Binder design against a Caulobacter Knr4/Smi1-like domain-containing protein

Target sequence: MSEFDDLMSAKGNGSPIDQLTTGPVIGIDEYKPGKEIIPQSYVDFITNIGHGTIGDDALKLYDGLVDPREIFDFEPEWSNHVALFGDNMSGVLFGFDTRTGSVVEIDAYGALKAARPSNFPDFIRTALSQLSTL

Starting minibinder: SRYRYERLKRYPPFLIMMKIIQKVGNLTDEEFAEPKAKRSALVKEKEAKGIELTDEIIDEIVEEVLQ

Predicted complex (target, then binder):
Amino acid sequence: MSEFDDLMSAKGNGSPIDQLTTGPVIGIDEYKPGKEIIPQSYVDFITNIGHGTIGDDALKLYDGLVDPREIFDFEPEWSNHVALFGDNMSGVLFGFDTRTGSVVEIDAYGALKAARPSNFPDFIRTALSQLSTL
Amino acid sequence: SRYRYERLKRYPPFLIMMKIIQKVGNLTDEEFAEPKAKRSALVKEKEAKGIELTDEIIDEIVEEVLQ
Repeated sequence: MSEFDDLMSAKGNGSPIDQLTTGPVIGIDEYKPGKEIIPQSYVDFITNIGHGTIGDDALKLYDGLVDPREIFDFEPEWSNHVALFGDNMSGVLFGFDTRTGSVVEIDAYGALKAARPSNFPDFIRTALSQLSTL
Repeated sequence: SRYRYERLKRYPPFLIMMKIIQKVGNLTDEEFAEPKAKRSALVKEKEAKGIELTDEIIDEIVEEVLQ
């Protein structure tokens, strides 16, 4: 809650996040604490700021985490330890490496790389700032 | 067991662009602008008509964007 107080204060005031819908992270209970690391900052973001589409089809945040096997016709090696949380609506998926809680990016061919920055608060703030008219 | 997000709500714009990239390769931001706009317009049109974005409809949108 407190980590994103500035974003929460900006919501409703012409911010890119105005159109997001707050709510619980659907299905979060299926991820085992201590074995599958999902950042609390992500849960707090969806709960207090929301999910949905940001900008003119620039970024999409899901209302819950997605199994990568639902998206690709093949089974990537990393699929057992990645939980997807969004995409840039332009061919890049965003997810958490559930072994570390770090943000990863997956391209249209299923190639995985670490995001920069790889912690969710810095990642999402960077993504929001890159929407240029913020 | 694992949470599943409704395909129509989270995936269709991504899946369309993924399939375009897989067919023609990565594009620059400038090159993506028109395909993204066409994709968004076609998706909105289908949704306004109540048409479900099945795999077949998604593939049709991909081909129309690439024309």

Nothing here was measured in a lab: the structures and the effect of every change are computed predictions.

1. Each mutant is compared with the parent, the best design so far. Ile21, in the binder's first helix, packs against target Ala108 and Tyr109 and forms a backbone hydrogen bond to Tyr109. What happens to binding with Ile21→Val? Prediction: Binding probably deteriorates. No reliable pose emerges, and the change is dropped. Valine is one carbon shorter and may not fill the space against these residues.

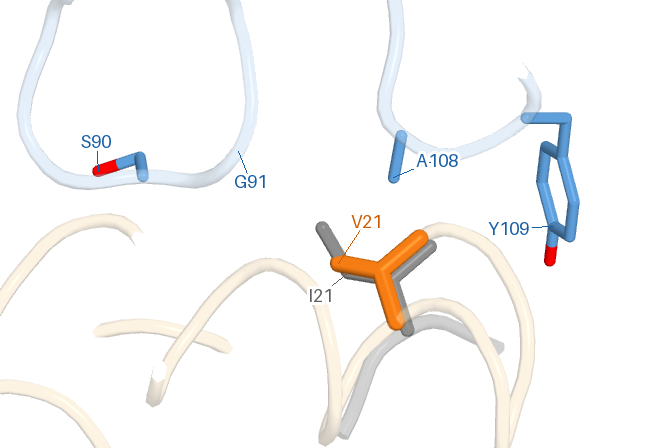
Ile21→Val near target Ser90, Gly91, Ala108 and Tyr109, with the old side chain gray, the new one orange and target residues blue. The close-ups each come from a single predicted structure, whose polar contacts are dashed; the text goes by what most predictions agree on, which may be fewer bonds.

2. Ser40, in the binder's second helix, hydrogen-bonds to target Asp57. Does Ser40→Ala weaken or strengthen binding? Prediction: It weakens it. The complex can no longer be modelled with confidence, and serine stays. Alanine has no hydroxyl to offer the aspartate, which suggests that this small polar contact helps position the helix.

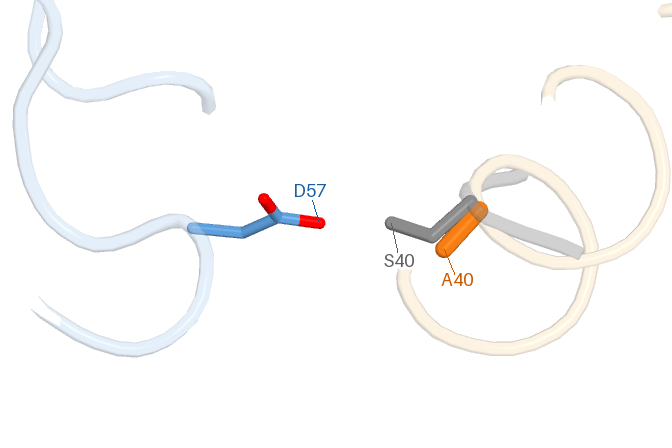
Ser40→Ala beside target Asp57.

3. Ser1, at the binder's N-terminus, has no lasting contact with the target. Is Ser1→Leu tolerated without loss of affinity? Prediction: No, affinity is expected to fall. Leucine also stays clear of the target, so the contacts do not explain the loss. The parent is kept.

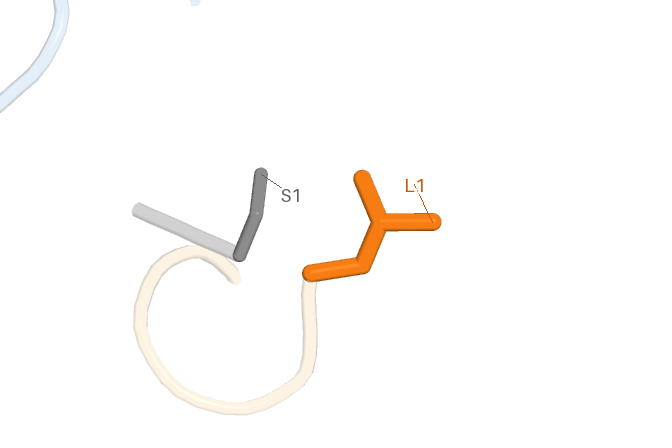
Ser1→Leu, with the old binder overlaid on the new pose and no target residue close enough to draw.

4. Tyr11, in the binder's first helix, rests against target Tyr62, Val66 and Ile71. If Tyr11→Leu were made, would binding suffer? Prediction: No, it would hold roughly steady. Leucine keeps Tyr62 and Ile71 but loses Val66, while binder Leu8 and Lys36 gain packing against target Glu70 and Asp57, respectively. An aliphatic side chain seems adequate for this hydrophobic patch, but without a gain the parent keeps tyrosine.

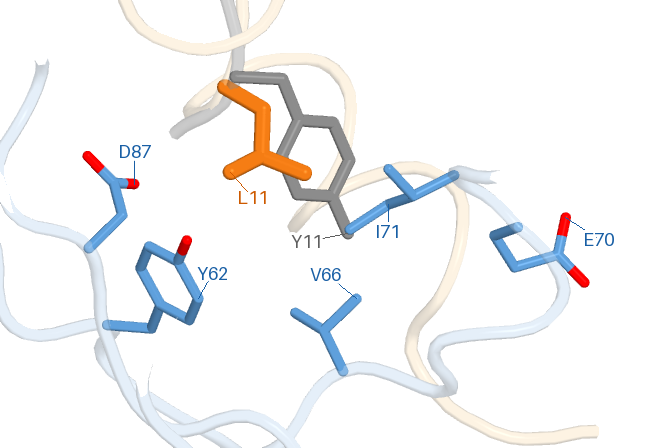
Tyr11→Leu among target Tyr62, Val66, Glu70, Ile71 and Asp87.

5. Arg4, early in the binder's first helix, only grazes target Glu70. What happens to binding with Arg4→Lys? Prediction: Binding probably stays level. Lysine retains the positive charge but makes no persistent contact, so the arginine's light touch apparently contributes little. The change is not adopted.

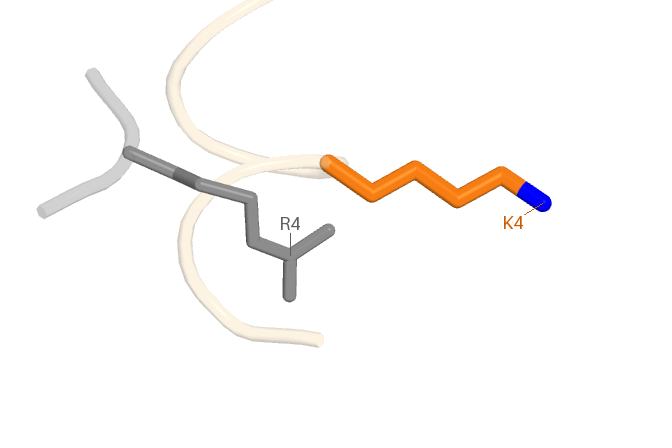
Arg4→Lys, with the old binder overlaid on the new pose and no target residue near enough to show.

6. Gln22, in the binder's first helix, hydrogen-bonds to the backbone of target Ala108 and lies against Tyr109. Does Gln22→Glu weaken or strengthen binding? Prediction: It weakens it. The mutant has no dependable pose and is set aside. Glutamate is similar in shape, but it cannot donate a hydrogen bond to a backbone carbonyl as the amide can, and its charge may be unwelcome on this acidic target.

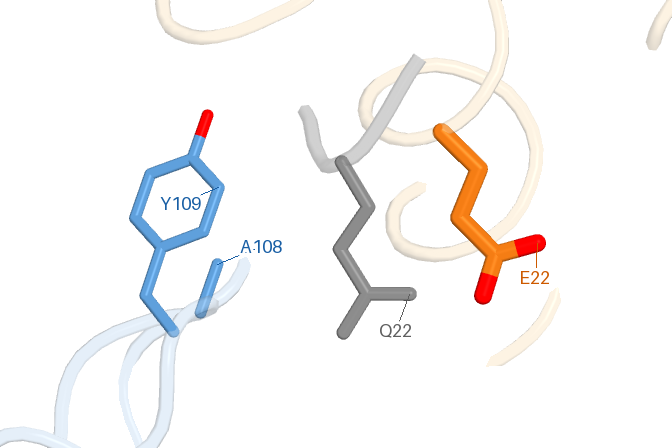
Gln22→Glu next to target Ala108 and Tyr109.

7. Phe32, in the binder's second helix, does not consistently touch the target. Is Phe32→Tyr tolerated without loss of affinity? Prediction: Yes, with affinity about unchanged. Tyrosine preserves the aromatic ring, and its added hydroxyl finds no stable partner on the target, which likely accounts for the lack of effect. Phenylalanine stays.

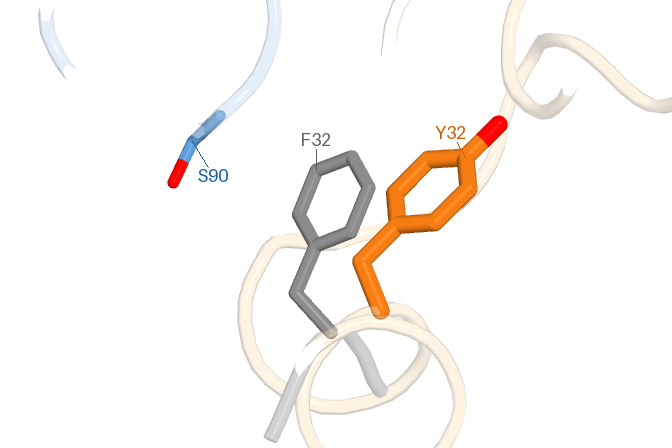
Phe32→Tyr near target Ser90.

8. Arg39, in the binder's second helix, hydrogen-bonds to the backbone of target Met89. If Arg39→Ala were made, would binding suffer? Prediction: Yes, it would suffer. The binder is no longer confidently placed, so arginine is retained. Alanine has neither the reach nor the donor groups for this bond, which probably helps tie the helix to the target's loop.

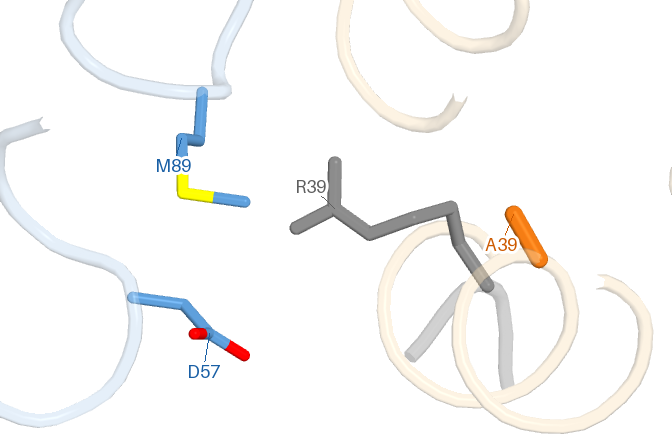
Arg39→Ala with target Asp57 and Met89.

9. Pro12, in the binder's first helix, makes no regular contact with the target. What happens to binding with Pro12→Glu? Prediction: Binding probably improves, and this mutant becomes the parent. Glu12 brushes target Lys60, while binder Pro13 now packs against Lys60 and binder Phe14 against target Phe72. Attraction between the opposite charges may help, as may removing a proline that constrains the helix.

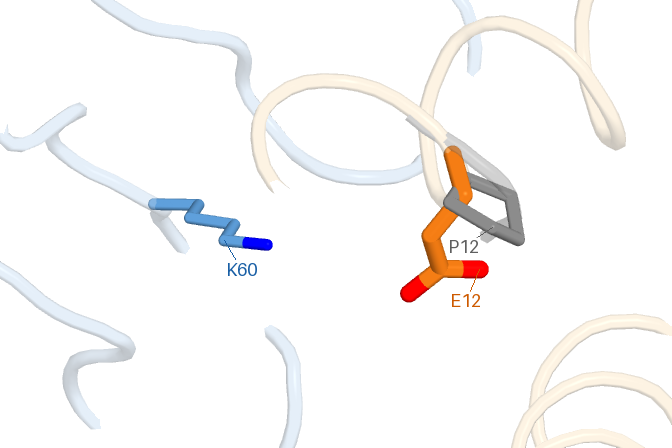
Pro12→Glu beside target Lys60.

10. Phe14, in the binder's first helix, nestles among target Ile71, Phe72, Asp87, Gly91, Val92 and Leu93. Does Phe14→Leu weaken or strengthen binding? Prediction: Neither; it is about steady. Leucine gives up Ile71 and Phe72, keeps the rest and adds Met89. Elsewhere, binder Met18 gains target Gly91, while binder Arg7 and Pro13 stop packing against target Glu70 and Lys60, respectively. The pocket seems to accept either hydrophobic side chain, and the parent keeps phenylalanine.

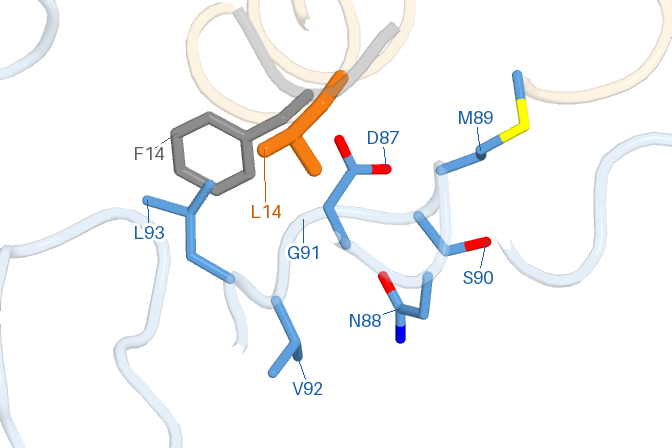
Phe14→Leu against the target stretch from Asp87 to Leu93.

11. Pro13, in the binder's first helix, packs against target Lys60 and Met89. Is Pro13→Gly tolerated without loss of affinity? Prediction: Yes, and affinity is even expected to improve, making this the new parent. Glycine only skims Met89, and binder Phe14 loses its packing against target Phe72, so the contacts do not account for the gain. Replacing the rigid ring may let the backbone settle more comfortably.

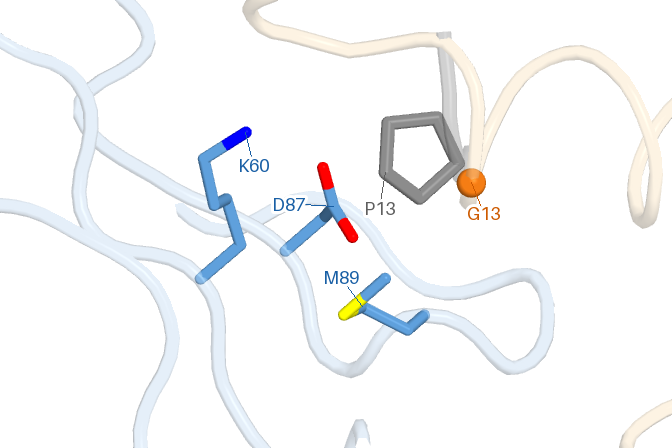
Pro13→Gly near target Lys60, Asp87 and Met89.

12. Met17, in the binder's first helix, lies against target Ser90. If Met17→Val were made, would binding suffer? Prediction: Yes, it would suffer, and methionine stays. Valine touches both Ser90 and Gly91, and binder Phe32 also reaches Ser90, so lost contacts are not the explanation. Valine branches close to the backbone and suits a helix less well, which may outweigh the extra packing.

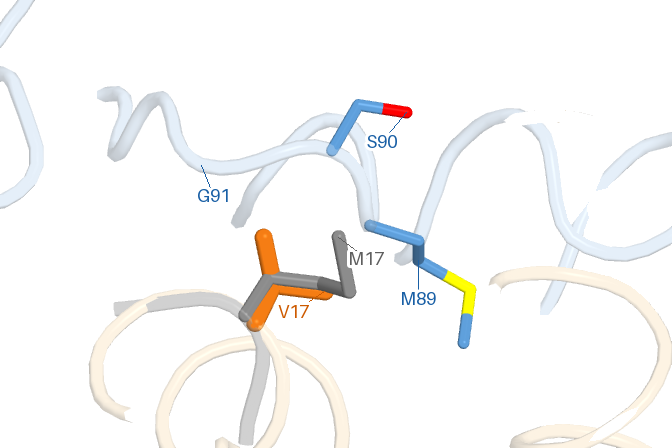
Met17→Val beside target Met89, Ser90 and Gly91.

13. In the current parent, which carries Glu12 and Gly13, binder Arg4 still makes only glancing contact with target Glu70. What happens to binding with Arg4→Lys in this setting? Prediction: Binding probably stays level. Lysine again has no lasting partner on the target, supporting the idea that this position is peripheral. The parent is unchanged.

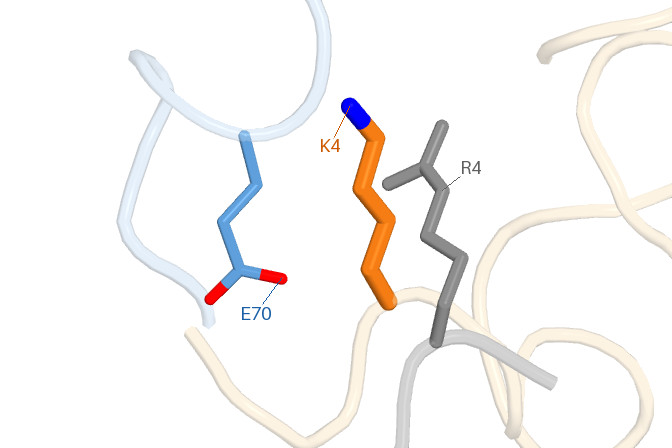
Arg4→Lys near target Glu70.

14. Binder Glu12 lightly touches target Lys60. Does Glu12→Lys weaken or strengthen binding? Prediction: It weakens it, so glutamate is kept. Lys12 makes no sustained contact and may be repelled by the like charge of Lys60. Since glutamate fares better than both proline and lysine, its negative charge probably matters, beyond any benefit from removing the proline.

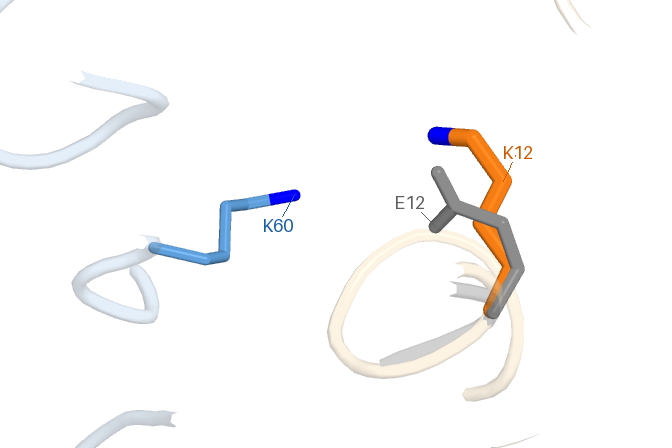
Glu12→Lys beside target Lys60.

15. Met18, in the binder's first helix, packs against target Ile71, Phe72 and Ala108. Is Met18→Ile tolerated without loss of affinity? Prediction: No, affinity is expected to drop sharply, and the change is rejected. Isoleucine keeps only Ala108. Binder Ile21 also loses its backbone hydrogen bond to target Tyr109, and binder Gln22 loses both its bond to Ala108 and its packing against Tyr109. Methionine's long, flexible chain apparently spans a gap that branched isoleucine cannot, helping to seat the next turn of the helix.

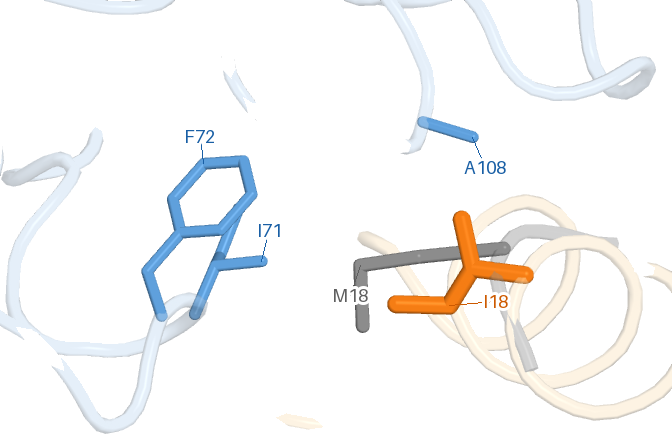
Met18→Ile among target Ile71, Phe72 and Ala108.

16. Arg7, in the binder's first helix, packs against target Glu70 and forms a salt bridge with it. If Arg7→Ala were made, would binding suffer? Prediction: No, it would actually improve, and the change is carried forward. Alanine only just reaches Glu70. An exposed salt bridge may be worth little, and alanine favors a helix. In the resulting model binder Tyr11 hydrogen-bonds to Glu70, which could also compensate.

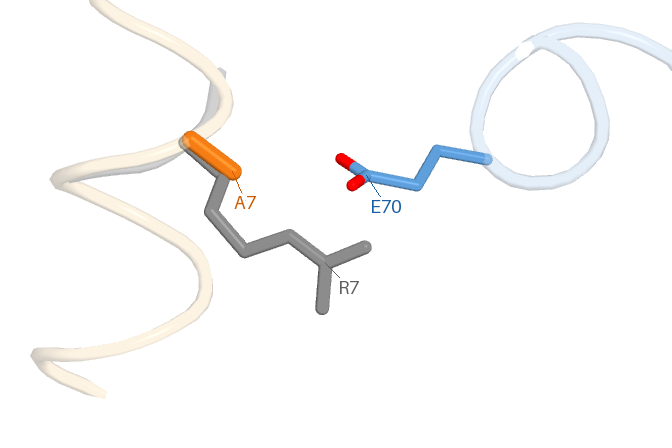
Arg7→Ala beside target Glu70.

The best design overall combines Pro12→Glu, Pro13→Gly and Arg7→Ala. It is predicted to bind far better than the starting design, with a confidently modelled interface.

Final sequence: SRYRYEALKRYEGFLIMMKIIQKVGNLTDEEFAEPKAKRSALVKEKEAKGIELTDEIIDEIVEEVLQ

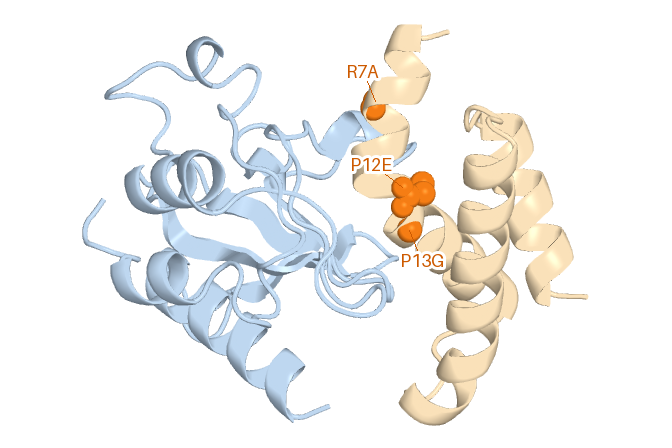
The whole final complex, with the target pale blue, the binder pale orange and the side chains that differ from the start as orange spheres.

The predictions favor a hydrophobic face on the binder's first helix. Position 18 needs a long, flexible side chain such as methionine to reach target Ile71, Phe72 and Ala108. Isoleucine at 21 and glutamine at 22 hold the target's Ala108–Tyr109 loop, and methionine at 17 covers target Ser90. Positions 11 and 14 also pack against the target, but each accepts leucine in place of its aromatic ring.

Around that core, the predictions favor hydrogen-bond donors on the second helix: Arg39 for the backbone of target Met89 and Ser40 for target Asp57. They also favor an acid at binder position 12, where glutamate forms a salt bridge with target Lys60 in the final model, and small residues at 7 and 13. They argue against the branched replacements tried at 17, 18 and 21, a positive charge at 12, a negative charge at 22, alanine at 39 or 40 and, for no evident reason, leucine at 1.